Target: RNA-binding S4 domain-containing protein, from Sphingomonadaceae.

Target sequence: MRIDKLLWFLRLVKTRPLAQTLAEEGHMRLNGRRVERAHQKVVTGDVLTLPTAGGVRVIEILSLPERRGPAPEAQACYRVLDAGADVPIAAANRNEAF

Starting design, heavy and light variable domains: VH: QVQLVQSGAEVKKPGSSVKVSCKASGGNVRIIDFSWVRQAPGQGLEWMGWIIPALDATNYAQKFQGRVIITADESSNTAYMELNSLKSEDTAVYYCAKLYIKPKKGRDGEESEWSLIWGQGTMVTVSS VL: DIVLTQTPLSLPVSLGDQASISCRSSQSLLDSDGFNEFHWYLQKPGQSPKLLIYKVSNRASGVPDRFSGSGSGTDFTLKISRVEAEDLGVYFCSQTDFKPQFTFGAGTKLELK

Every structure and every statement about binding here is computed, inferred from how confident a model is in the predicted interface; nothing has been measured. Residues are numbered sequentially along each chain, and "the template" is the best design so far.

## Step 1: heavy L55I/S112V

Heavy L55I/S112V is worth a look, because it is predicted to impair binding to the target. The template stays as it was. In CDR-H2, L55 packs on target L18, L22 and P51; in CDR-H3, S112 hydrogen-bonds to target E36. Valine cannot make that side-chain hydrogen bond, which may contribute. The mutant is not placed confidently enough to read its new contacts.

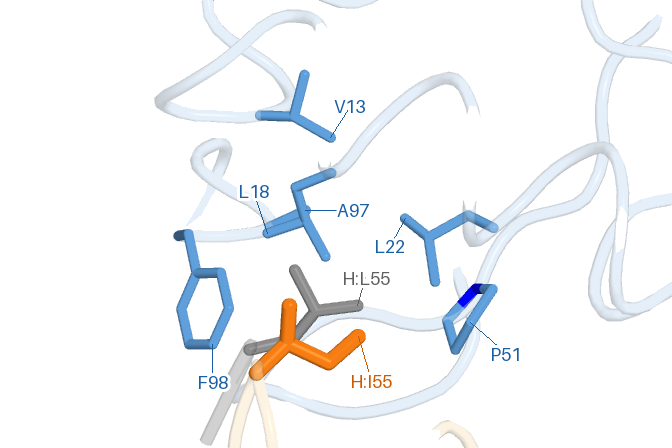
Heavy L55I beside target L18, L22 and P51, with the old side chain in gray, the new one in orange and the target's residues in blue. The close-ups each come from a single predicted structure, whose polar contacts are dashed; some don't hold up in repeat predictions, and the text doesn't count them.

## Step 2: heavy I101L/K104S/E113Q

Introducing heavy I101L/K104S/E113Q into the binder is predicted to raise its affinity for the target, and the triple mutant becomes the template. All three residues are in CDR-H3. I101 packs on target E25; L101 reaches both E25 and E36. K104 has no lasting contact, and S104 only grazes E36 and R37. Position 113 touches nothing steadily before or after, but E113Q removes a negative charge from a loop facing target acids, which may help. The pose also shifts, so no single mutation earns the credit.

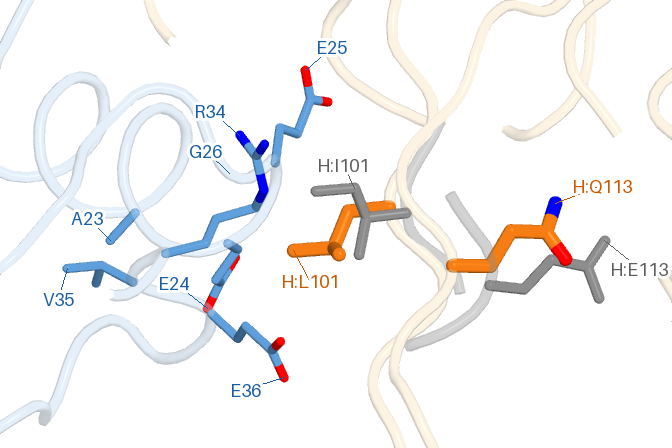
Heavy I101L and E113Q near target E25 and E36, with the old binder laid onto the new pose.

## Step 3: heavy L101I, light S32D

Quick pass on heavy L101I with light S32D: the pair is predicted to hurt binding badly, so the template is kept. L101, in CDR-H3, packs on target E25 and E36, while light S32, in CDR-L1, makes only slight contact with target R94. Neither replacement is placed with confidence, so the contacts do not explain the size of the drop. L101I does undo one mutation from the previous step.

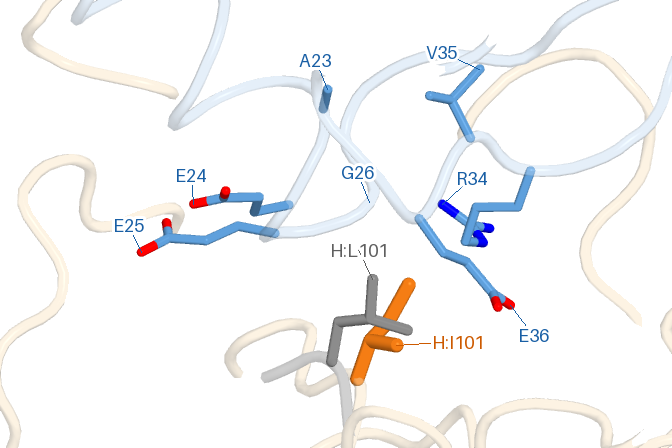
Heavy L101I in CDR-H3, with target E25 and E36 nearby.

## Step 4: heavy L55F, light F98A

If heavy L55F and light F98A are introduced into the binder, binding to the target is expected to weaken greatly. The template does not change. In CDR-H2, F55 still packs on target L22 and P51 and adds V13, but loses L18. In CDR-L3, F98 packs on target T49 and P88, whereas A98 has only slight contacts. The small alanine gives up much nonpolar surface, a plausible part of the loss, though the two mutations are not separated.

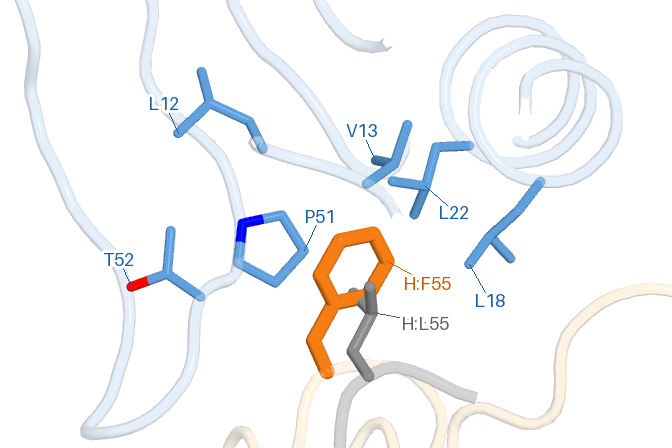
Heavy L55F against target V13, L18, L22 and P51.

## Step 5: light D33N/K99V

It is light D33N/K99V that is being evaluated, and the resulting binder is predicted to be tighter than the template, which it replaces. In CDR-L1, position 33 stays at the edge of target R33, with N33 also brushing N31 and G32. In CDR-L3, K99 packs on target V56 and D86, while V99 packs on G26 and H27. Valine's compact nonpolar side chain may suit this spot better. Elsewhere, light D31 gains a salt bridge with target R29.

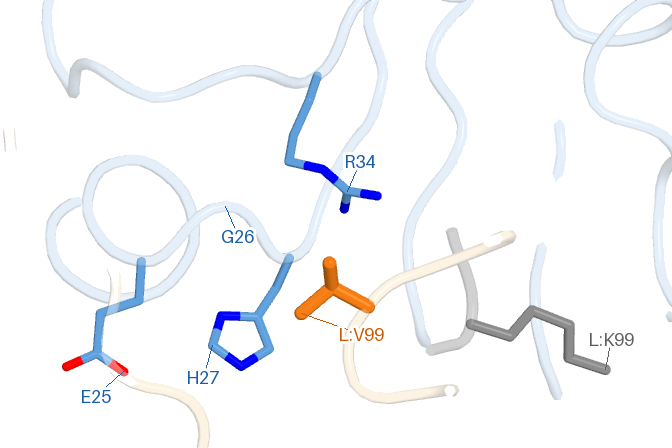
Light K99V near target G26 and H27, with the old binder laid onto the new pose.

## Step 6: heavy P103K/D108G, light F98N/P100E

In this model, heavy P103K/D108G with light F98N/P100E renders the binder stickier toward the target, and the combination becomes the template. In CDR-H3, P103 and D108 start without steady contacts. K103 forms a salt bridge with target E24 and hydrogen-bonds to the backbone of E24 and E36; G108 still touches nothing. In CDR-L3, N98 loses F98's packing on target T49 and V56, while E100 forms salt bridges with R29 and R34. The likeliest reason is charge pairing at both ends, although the pose shifts and the four mutations arrive together.

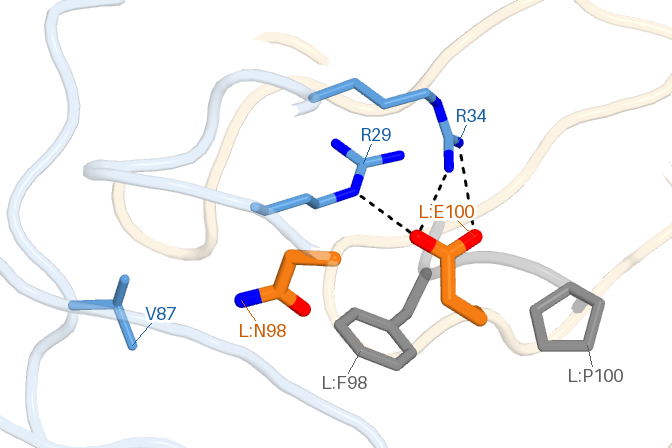
Light F98N and P100E near target R29 and R34, with the old binder laid onto the new pose.

## Step 7: heavy R30Y/N59V, light F35L

Heavy R30Y/N59V with light F35L is worth a look, because it is predicted to impair binding to the target. The template holds. In CDR-H1, position 30 packs on target T21 either way; in CDR-H2, position 59 remains a marginal contact near V56. In CDR-L1, L35 keeps the backbone hydrogen bond to target R29 but loses F35's packing on G32 and R33. That lost aromatic surface may contribute.

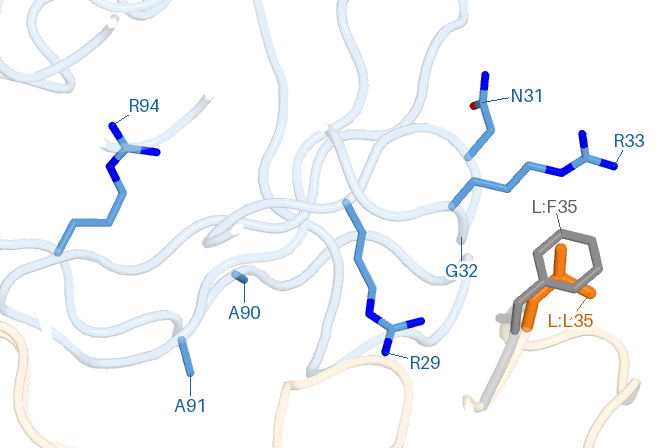
Light F35L beside target R29, G32 and R33.

## Step 8: heavy R30K, light E37N

Introducing heavy R30K and light E37N into the binder is predicted to lower its affinity for the target sharply, so the template remains. In CDR-H1, R30 packs on target T21, but K30 only grazes E25. In CDR-L1, E37 has a salt bridge with target R34; N37 merely brushes R29. Asparagine has no charge to pair with arginine, a likely part of the loss, though the pose moves too.

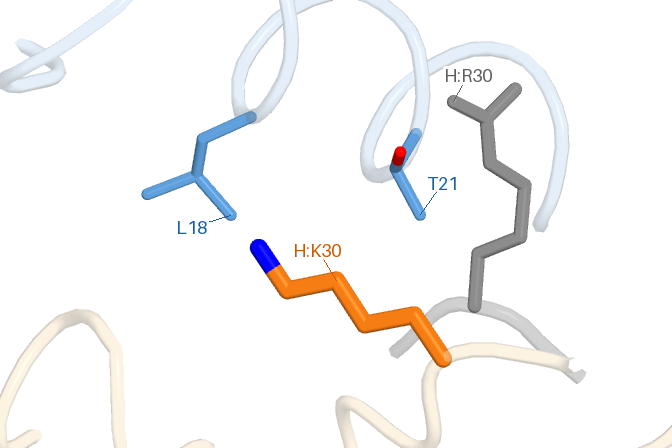
Heavy R30K in CDR-H1, with target L18 and T21.

## Step 9: heavy D33V/T58P, light N98R/E100D

Quick pass on heavy D33V/T58P with light N98R/E100D: it is predicted to hurt binding severely, and the template is unchanged. In CDR-H1, V33 still packs on target H27. In CDR-H2, P58 loses slight contacts with T52 and G55. In CDR-L3, R98 gains a salt bridge with target D82, but D100 exchanges E100's salt bridges with R29 and R34 for a hydrogen bond to H27. Aspartate's shorter side chain may explain that exchange. Heavy L55 also loses L22 and P51 as the pose shifts.

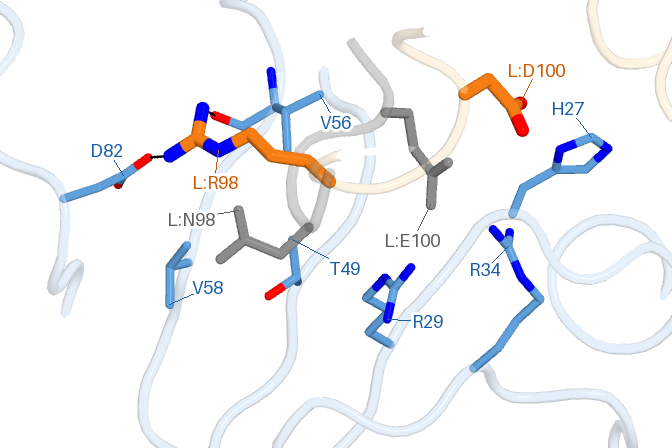
Light N98R and E100D near target R29, R34 and D82, with the old binder laid onto the new pose.

## Step 10: heavy I31T/I52L

If heavy I31T/I52L is introduced into the binder, binding to the target is expected to weaken, leaving the template in place. In CDR-H1, I31 packs on target L18, T21 and L22; T31 only grazes L18. In CDR-H2, I52 packs on H27 and P51, and L52 keeps only P51. Threonine is smaller and more polar, a poorer match for this greasy patch, though the I52L change may matter as well.

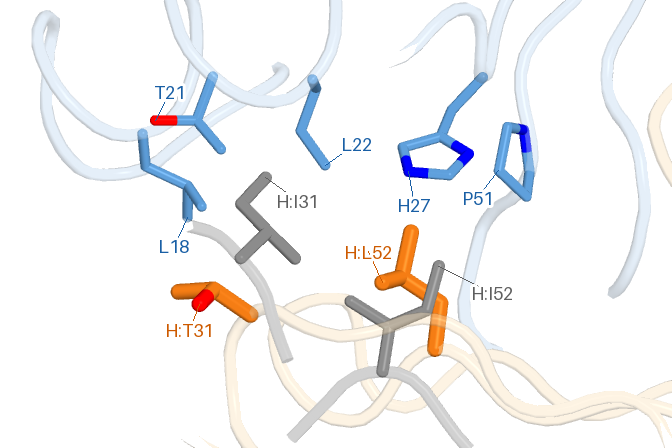
Heavy I31T and I52L near target L18, L22, H27 and P51.

## Step 11: heavy E111G, light S32N/F35D

It is heavy E111G with light S32N/F35D that is being evaluated, and the resulting binder is predicted to be about as tight as the template, which is retained. Position 111, in CDR-H3, has no steady contact before or after. In CDR-L1, N32 merely brushes target A90, while D35 loses all of F35's contacts with R29, G32 and R33. The contacts do not show what offsets that loss.

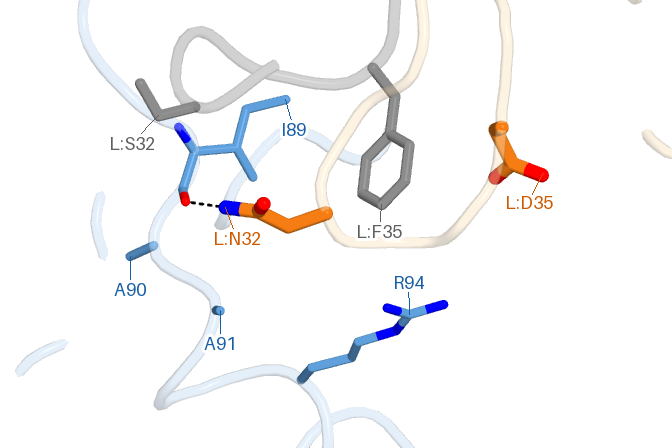
Light S32N and F35D near target A90 and R94, with the old binder laid onto the new pose.

## Step 12: heavy L55I, light F35D/D97T

In this model, heavy L55I with light F35D/D97T renders the binder far less sticky toward the target, so the template carries on. In CDR-H2, I55 keeps target L18 and P51 but loses L22. In CDR-L1, D35 again has no steady contact. In CDR-L3, T97 keeps the backbone hydrogen bond to R29 and adds packing on I89. Lost nonpolar packing may contribute, but the pose shift also costs light E100 its salt bridge with R29.

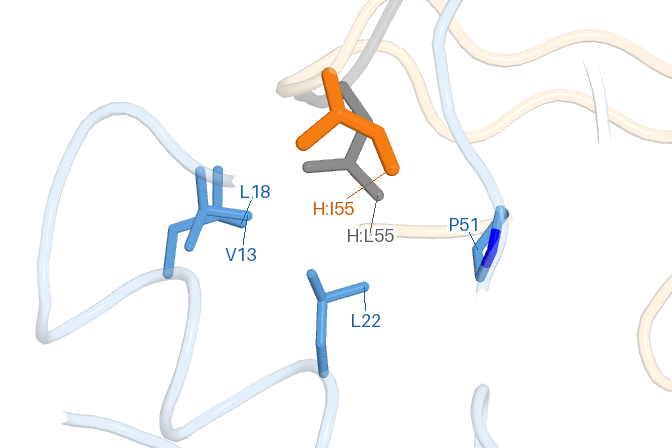
Heavy L55I against target L18, L22 and P51.

## Step 13: heavy T58R/K103T, light S32E/F35I

Heavy T58R/K103T with light S32E/F35I is worth a look, because it is predicted to impair binding to the target. The template is not replaced. In CDR-H2, R58 only grazes target T52. In CDR-H3, T103 gives up K103's salt bridge with E24. In CDR-L1, E32 brushes N31, and I35 packs on R33 but loses R29 and G32. Losing the lysine's charge opposite target acids is a plausible cause, alongside the loss of both light E100 salt bridges.

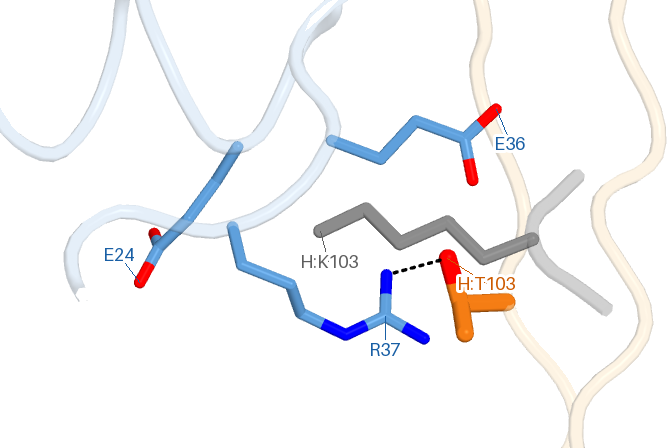
Heavy K103T near target E24 and E36.

## Step 14: heavy K98V, light D31T

Introducing heavy K98V and light D31T into the binder is predicted to lower its affinity for the target by a wide margin, and the template survives. In CDR-H3, K98 lies at the edge of target E25, and V98 has no steady contact. Position 31, in CDR-L1, touches nothing steadily either way. Removing a positive charge near E25 may hurt, but such modest contact changes do not fully account for the drop.

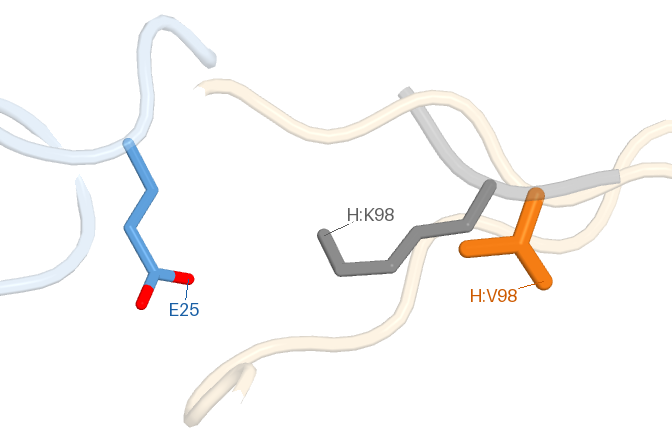
Heavy K98V in CDR-H3, with target E25.

## Step 15: heavy L99F, light S32L

Quick pass on heavy L99F with light S32L: it is predicted to help binding, and the pair is carried forward as the template. In CDR-H3, L99 packs on target H27, but F99 has no steady contact. Instead, neighboring heavy Y100 now packs on E25, G26 and H27. Position 32, in CDR-L1, makes no steady contact before or after. The gain may come from the loop resettling around Y100's large aromatic side chain, though the two mutations are not separated.

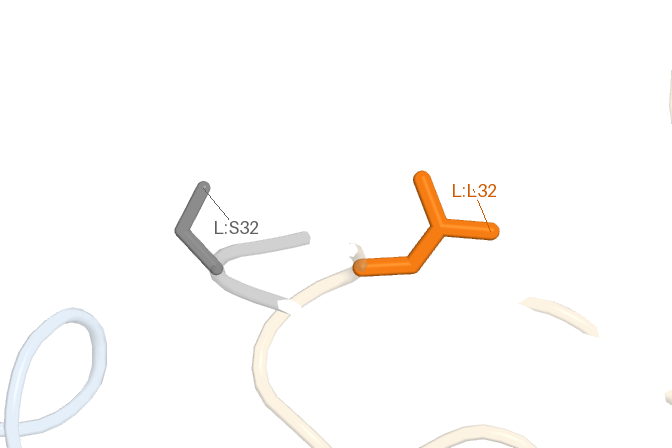
Light S32L in CDR-L1, with the old binder laid onto the new pose and no target residue close enough to draw.

## Step 16: heavy I32L/Y100G, light N33Q/V99I

If heavy I32L/Y100G and light N33Q/V99I are introduced into the binder, binding to the target is expected to weaken, so the template stands. In CDR-H1, L32 keeps target T21 and L22 but swaps H27 for E25. In CDR-H3, G100 only grazes E25. In CDR-L1, Q33 gains packing on R33; in CDR-L3, I99 touches more residues than V99. Y100G removes an entire aromatic side chain, the most plausible cause, but not an isolated one.

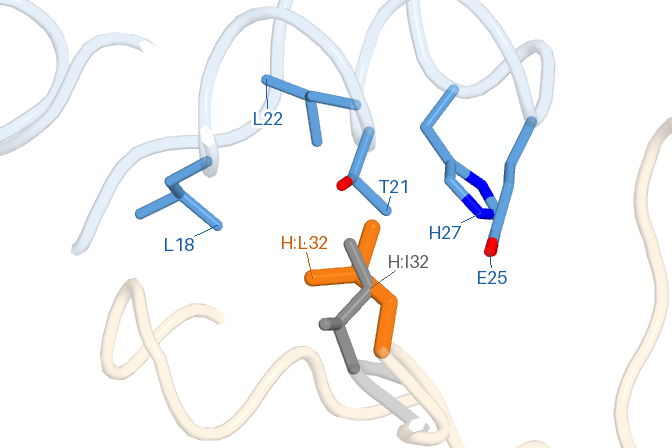
Heavy I32L beside target T21, L22, E25 and H27.

## The final design

The best design is the one from step 15, predicted to bind far better than the start. It carries heavy L99F/I101L/P103K/K104S/D108G/E113Q and light S32L/D33N/F98N/K99V/P100E.

Final design: VH: QVQLVQSGAEVKKPGSSVKVSCKASGGNVRIIDFSWVRQAPGQGLEWMGWIIPALDATNYAQKFQGRVIITADESSNTAYMELNSLKSEDTAVYYCAKFYLKKSKGRGGEESQWSLIWGQGTMVTVSS VL: DIVLTQTPLSLPVSLGDQASISCRSSQSLLDLNGFNEFHWYLQKPGQSPKLLIYKVSNRASGVPDRFSGSGSGTDFTLKISRVEAEDLGVYFCSQTDNVEQFTFGAGTKLELK

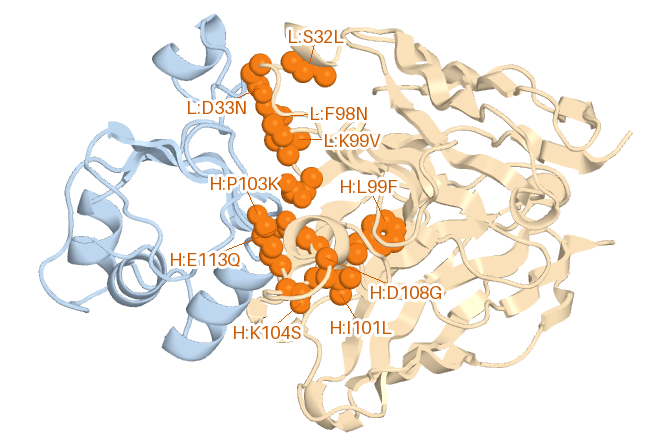
The whole final complex, with the target in pale blue, the binder in pale orange and the side chains that differ from the start as orange spheres.

## What this target wants from a binder

The predictions favor three kinds of chemistry, each in its own place. Around target L18, L22 and P51, the heavy chain needs nonpolar side chains: I31, I32, I52 and L55. Both isoleucine and phenylalanine at 55 appear only in weaker combinations, so leucine is the safer choice there, though never tested alone.

Facing target E24, E25 and E36, CDR-H3 wants positive charge and few acids. In the final model, K98, K102 and K103 pair with these glutamates. Avoid neutral replacements at 98 and 103. Keep L101 and Y100 too, with the caution that their mutations were always tested in company.

Facing target R29 and R34, the light chain wants glutamate at 37 and 100. Asparagine at 37 and the shorter aspartate at 100 both accompany large predicted losses. At light 99, small and nonpolar valine is favored over lysine; isoleucine remains unresolved.

Other light-chain positions call for less certainty. F35 makes good contacts, yet aspartate there is roughly neutral in one combination and part of a large loss in another. At 32, leucine appears in a gain and both acids in losses, without contacts that explain why. At 98, asparagine is in the best design, while alanine and arginine appear only in much weaker ones. Testing these mutations singly would settle the most.